Scientist: The target is RecU from Hungatella, a Holliday junction resolvase, and the binder is a nanobody. These are the sequences, each numbered straight along its chain rather than by an antibody scheme.

Target: MVSNKTAGSRFEKEFAGILADHWFWVHLFQENKNGQPCDVIAMKNGRAYLIDCKDCQSEIFPLSRIEENQINAMILFSMMGNAPGMFAIRFPDRKIYLLQYTKLQELQEAGFKRINETVCRTQGIPLEQWLEWSDRDAGDNRE

Starting nanobody: EVQLVESGGGVVQPGGSLRLSCVASRITYGFDGMAWYRQTPGNQRDWLATITREGETLYADSVKGRFTVSRDNAKNTVYLQMNSLRPEDTALYYCRDNWGGYWGQGTLVTVSS

The predicted pose of the binder on its target:
Amino acid sequence: MVSNKTAGSRFEKEFAGILADHWFWVHLFQENKNGQPCDVIAMKNGRAYLIDCKDCQSEIFPLSRIEENQINAMILFSMMGNAPGMFAIRFPDRKIYLLQYTKLQELQEAGFKRINETVCRTQGIPLEQWLEWSDRDAGDNRE
Amino acid sequence: EVQLVESGGGVVQPGGSLRLSCVASRITYGFDGMAWYRQTPGNQRDWLATITREGETLYADSVKGRFTVSRDNAKNTVYLQMNSLRPEDTALYYCRDNWGGYWGQGTLVTVSS
């Protein structure tokens, strides 16, 4: 059976490939002993996105898997004028959802300890919807 | 850039009902997921309910069973039906473009005897 670490590394590469197919400039950060806060930086249409990938092996994603250093990095990234950092969460049915860190904080404040696909779908968006938006929204910030 | 306009707020007695509307305009990429929030003075905005583009809903425990969110995609409109209103529901109510993060100006609901 594939370990969680091995499965997560494979998901990061798959996710980066999907973004690259949609004309994002994408860079995967290498794992190191000092720990890196997030897995992916991507750029398209003059916008930068900081993304951490979470491969969920069950139908329930515990919010304890969100690390404080990841949130801190996303906050700093946003303070520099970028879109909020986000998590890409894949469930066992291989569907991928994007969830901004600000929404995760709202869910924690509302008392959620764990979330499922319905919460990810309602509080975030499916990856396909984000890619659809990114393909159509070329150049809004250029005007 | 999405523009959101809330309406339907007003003064109502405890136990009463109100229906809020939120009309979206300047949509360039589709009418996406929408959420309702409320805010009382001195507090952060509290999430109440969300509805996806496909009509799937999620509610905060504080309003579950009393509030119903719905949408009419032909009119680019989202509704919040509020029943069994209590004085603590008095607040400024906002709709929000869930992913894009755009806010409306808010509509005031006052529940008082």

Where is the site?

Colleague: It is mostly helical, with the target's Lys103 and Glu106, the stretch from Val119 through the Gly124–Ile125 loop to Arg136, and strand residues Met86, Leu98 and Gln100. Every structure and outcome here reflects how a prediction model sees the interface, and none is measured.

Scientist: With the starting design as our reference, how does T50N/R96S fare?

Colleague: It comes out behind in the prediction. In CDR2, Asn50 keeps Thr50's contacts with the target's Thr122 and Gln123 and adds a hydrogen bond to the Thr122 backbone. In CDR3, Ser96 gives up Arg96's salt bridge to the target's Glu106, and the pose shifts. That lost bridge may be the cost, though neither substitution is tested alone.

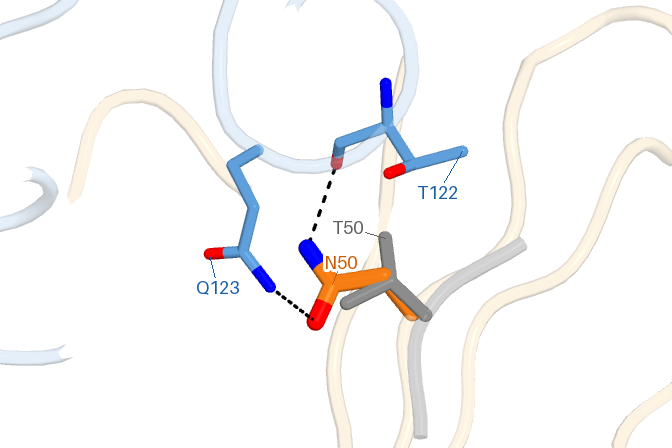
T50N beside the target's Thr122 and Gln123, with the old side chain gray, the new one orange and target residues blue. Only one of the repeated predictions is pictured each time, with dashes for its possible hydrogen bonds; the description keeps to bonds found in a majority of the models.

Scientist: What about D32E/E56I?

Colleague: The modelled interaction gets weaker. In CDR1, Glu32 loses Asp32's hydrogen bond to the target's Gln129. In CDR2, Ile56 still rests against the target's Thr122, but has no charge to continue Glu56's salt bridge with Arg121. The pose moves, and the binder's Tyr29 leaves the target's Trp133.

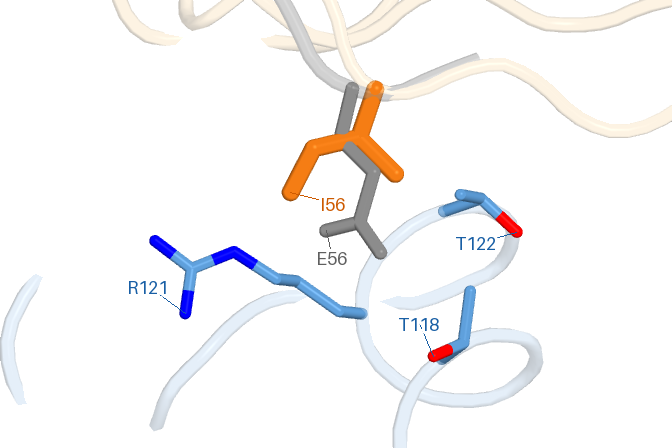
E56I with the target's Thr118, Arg121 and Thr122.

Scientist: And W99I, in CDR3?

Colleague: That falls far behind in the prediction. The binder's Trp99 lies against the target's Met86, Leu98, Gln100, Gly124, Ile125 and Trp130, whereas the isoleucine variant cannot be placed reliably. Isoleucine is hydrophobic too, but probably too small to cover the same surface as an indole ring.

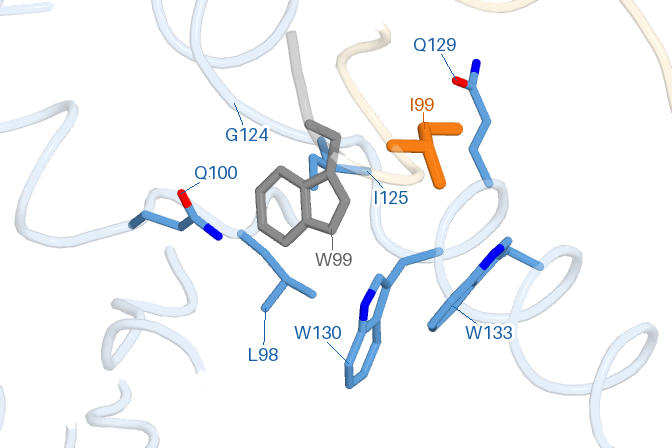
W99I with target residues including Leu98, Gln100, Ile125 and Trp130.

Scientist: What happens with Y29F/T52L?

Colleague: The modelled interaction gets much weaker, with no dependable placement. In the reference, CDR1's Tyr29 leans on the target's Trp133 and Arg136, and CDR2's Thr52 on Thr122. The variant removes a hydroxyl at both positions and adds bulk at 52, so either could be responsible.

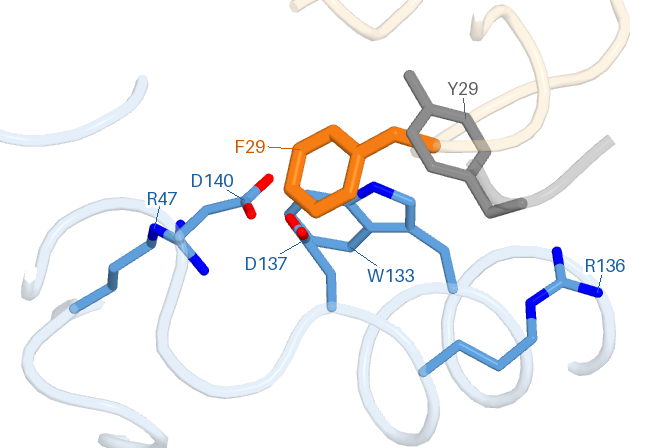
Y29F, laid onto the reference pose, with target residues including Trp133 and Arg136.

Scientist: How does D32E/G33N do in CDR1?

Colleague: It comes out ahead in the prediction and becomes the reference. Glu32 keeps the hydrogen bond to the target's Gln129 and also reaches Trp133, both touching it and hydrogen bonding to it. Gly33 has no lasting contact, but Asn33 hydrogen bonds to the target's backbone at Arg121 and Gly124. An amide suits exposed backbone because it both donates and accepts hydrogen bonds, though the gain belongs to the pair.

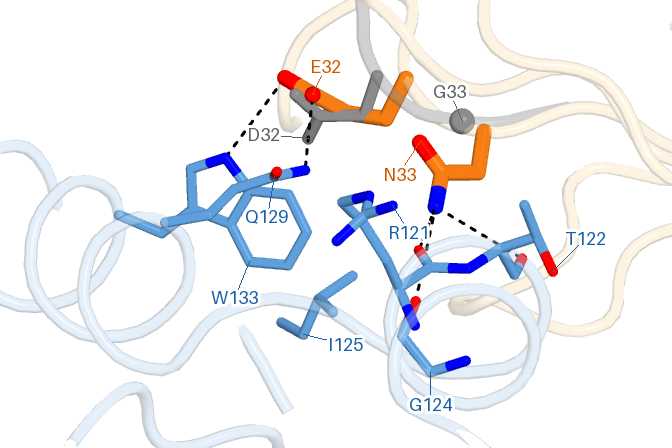
D32E/G33N with target residues including Arg121, Gly124, Gln129 and Trp133.

Scientist: From there, what does N33R/N98D do?

Colleague: It lands far behind in the prediction. Arg33 bonds to the target's backbone at Gln123 and Gly124, abandoning Arg121. In CDR3, Asn98 hydrogen bonds to the target's Lys103 and the Thr122 backbone; Asp98 makes a salt bridge with Lys103, but loses the backbone bond and sits near the negative Glu106. Other contacts rearrange too. A new salt bridge may not repay such disruption.

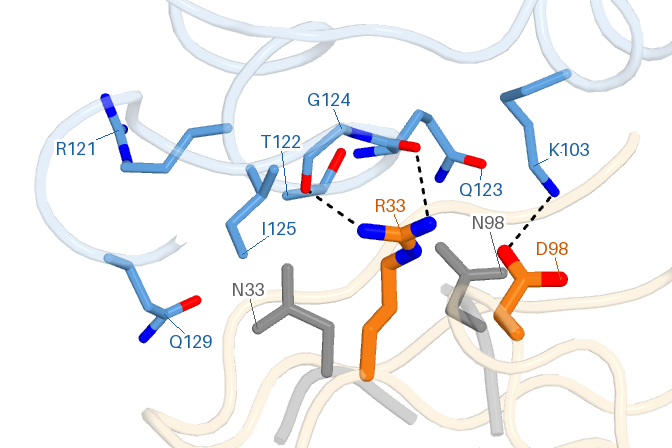
N33R/N98D with target residues including Lys103, Arg121, Gln123 and Gly124.

Scientist: And R96W/W99L, both in CDR3?

Colleague: The modelled interaction is far weaker, and the placement is uncertain. The variant removes the arginine that pairs with the target's Glu106 and shrinks Trp99, which in this reference also touches the target's Trp133 and bonds through its backbone to Gln100. A tryptophan at 96 does not appear to compensate.

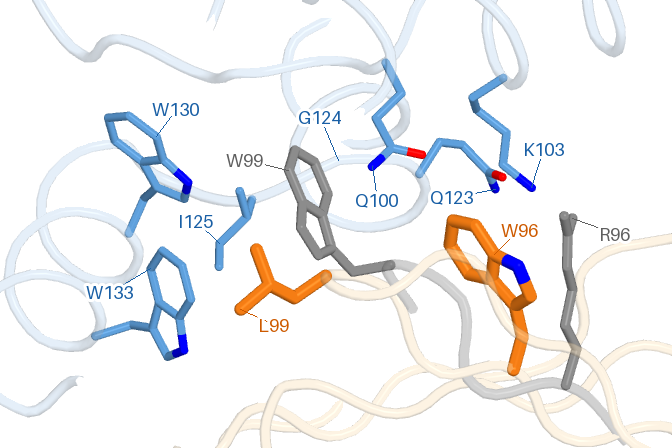
R96W/W99L with target residues including Gln100, Lys103, Ile125 and Trp133.

Scientist: Where does E56Y/W99Y end up?

Colleague: Far behind in the prediction, without a trustworthy pose. Tyr56 lacks the charge for a salt bridge with the target's Arg121, and Tyr99 offers a smaller, more polar ring to the surface around Ile125. With both changed, we cannot tell whether tyrosine alone would serve at 99.

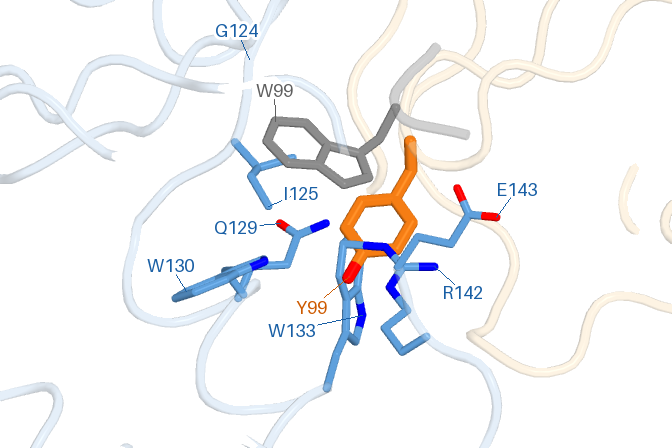
W99Y, laid onto the reference pose, with target residues including Ile125, Trp130 and Trp133.

Scientist: What about N33Q by itself?

Colleague: The modelled interaction weakens. Gln33 keeps Asn33's bonds to the target's backbone at Arg121 and Gly124, and adds both a hydrogen bond and side-chain contact at Thr122. The contacts don't explain the result, although a longer, more flexible side chain may cost more to hold still.

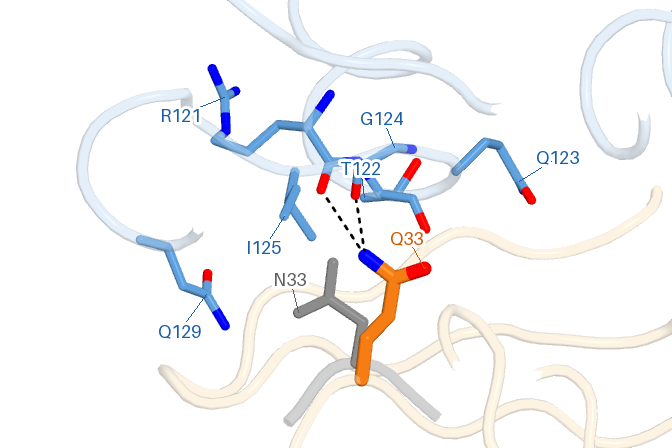
N33Q with target residues including Arg121, Thr122 and Gly124.

Scientist: How does E32D/N33L compare?

Colleague: The prediction puts it far behind. Asp32 keeps the target's Trp133 but loses Gln129. Leu33 lies along the target's Thr122, Gln123 and Gly124, where its side chain cannot hydrogen bond, plausibly leaving backbone groups unsatisfied. The pose shifts, separating the binder's Leu58 from the target's Val119 and breaking Asn98's bond to the Thr122 backbone.

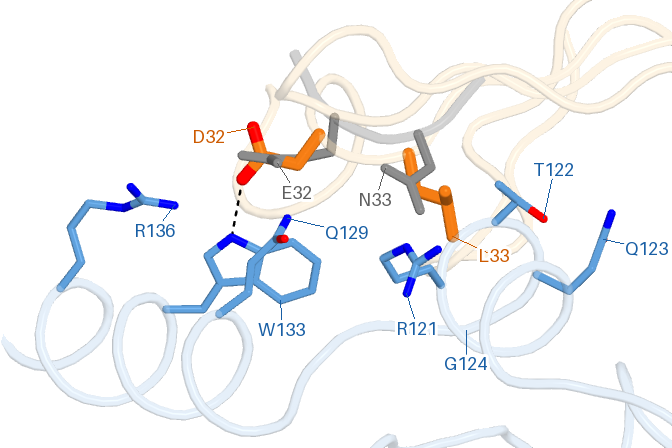
E32D/N33L with target residues including Thr122, Gly124, Gln129 and Trp133.

Scientist: And N33W?

Colleague: The modelled interaction gets much weaker, and no convincing pose emerges. A bulky indole probably cannot fit where the small amide meets the target's backbone at Arg121 and Gly124.

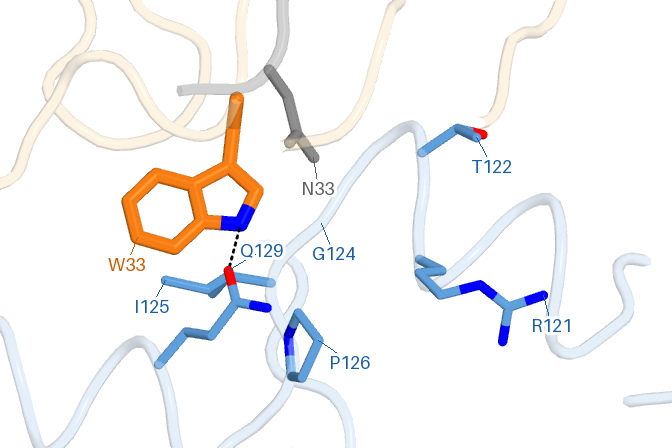
N33W with target residues including Arg121, Thr122 and Gly124.

Scientist: What does N33D give?

Colleague: It also comes out far behind in the prediction, with no reliable placement. Aspartate is about the size of asparagine, but is charged and cannot donate a hydrogen bond from its side chain. That suggests the target's backbone here wants a neutral donor as well as a close fit.

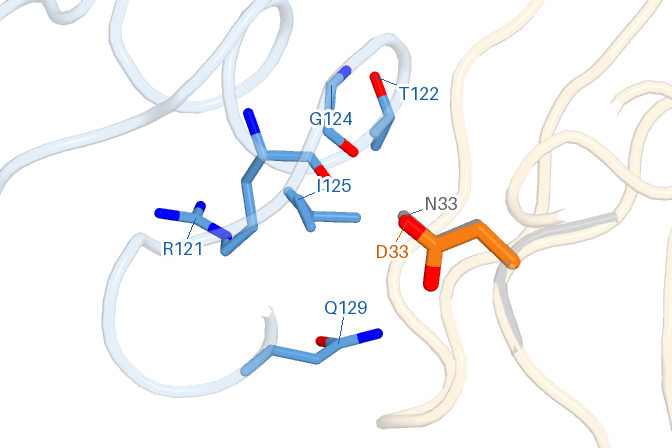
N33D, laid onto the reference pose, with target residues including Arg121, Thr122 and Gly124.

Scientist: How about F31E/G100A?

Colleague: The modelled interaction gets stronger, and this becomes the reference. In CDR1, Phe31 has no persistent target contact, while Glu31 forms a salt bridge with the target's Arg136 and bonds through its backbone to Gln129, despite being near the negative Glu132. CDR3's Ala100, like the glycine, makes no lasting contact. Elsewhere, the binder's Asn98 gains a hydrogen bond to the target's Gln123, while Glu32 loses its bonds to Gln129 and Trp133. Glu31 is the visible contributor, but Ala100 could help by stiffening its loop.

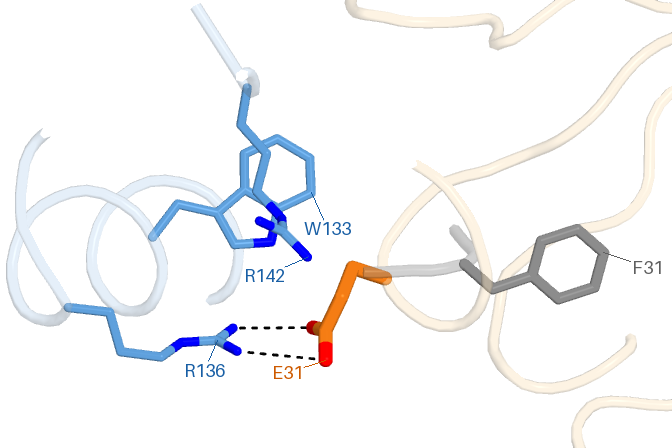
F31E with the target's Trp133, Arg136 and Arg142.

Scientist: What does E32P do on that background?

Colleague: It comes out ahead in the prediction and takes over as the reference. Glu32 by now only rests against the target's Trp133, and Pro32 just grazes it. The binder's Tyr29 gains contact with Trp133, while its framework Trp47 leaves the target's Gln123. Proline restricts the backbone, so it may hold CDR1 in a suitable shape.

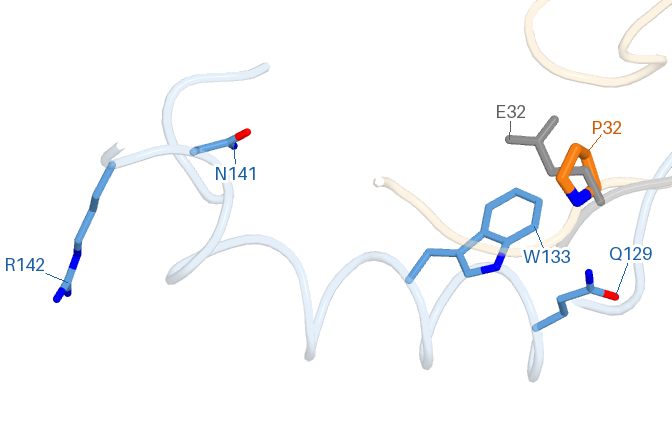
E32P with target residues including Gln129 and Trp133.

Scientist: And T50N/R53D, in CDR2?

Colleague: That drops far behind in the prediction, with the placement in doubt. In the reference, Thr50 meets the target's Thr122 and Gln123, while Arg53 lies against Gln129 and forms a salt bridge with Glu132. Asp53 would face that glutamate with a like charge, a plausible cause, though T50N is in an earlier losing pair too.

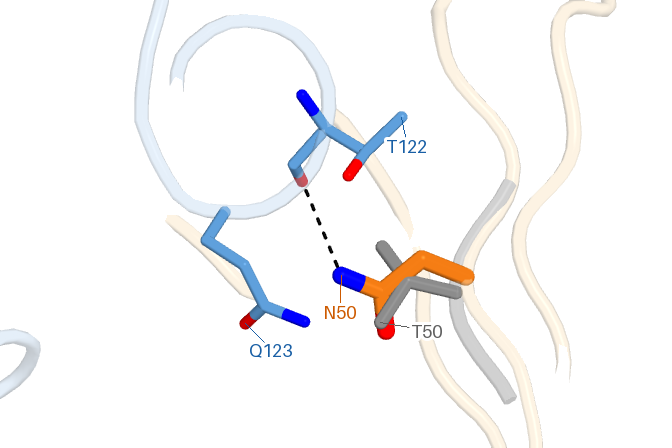
T50N with the target's Thr122 and Gln123.

Scientist: Which design is best overall?

Colleague: The one carrying F31E/D32P/G33N/G100A relative to the start. It comes out far ahead of the starting nanobody in the prediction, with a confidently modelled interface.

Final nanobody: EVQLVESGGGVVQPGGSLRLSCVASRITYGEPNMAWYRQTPGNQRDWLATITREGETLYADSVKGRFTVSRDNAKNTVYLQMNSLRPEDTALYYCRDNWAGYWGQGTLVTVSS

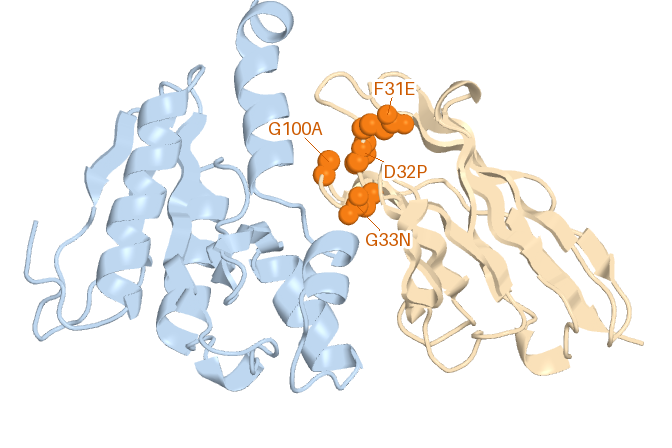
The whole final complex, with the target pale blue, the binder pale orange and side chains that differ from the start as orange spheres.

Scientist: So what does this target want from a binder?

Colleague: The predictions favor a broad aromatic side chain at binder position 99, with tryptophan covering the target's Met86, Leu98, Ile125 and Trp133. At 33 they favor asparagine, a short, neutral amide that bonds to the target's backbone from Arg121 to Gly124. Those positions have the clearest evidence, from single substitutions.

Around them, the favored design matches charges: the binder's Arg53, Glu56 and Arg96 pair with the target's Glu132, Arg121 and Glu106. The binder's Asn98 and framework Tyr37 hydrogen bond to the target's Lys103, while its Thr50, Thr52 and Leu58 surround Thr122. In CDR1, proline is favored at 32, alongside Tyr29 against the target's Trp133 and Glu31, whose backbone bond to Gln129 persists in the final model although its salt bridge does not.

The predictions argue against shrinking Trp99, putting longer, bulkier or charged residues at 33, and, less cleanly, removing or reversing the paired charges. Extra contacts alone do not guarantee a stronger modelled interaction.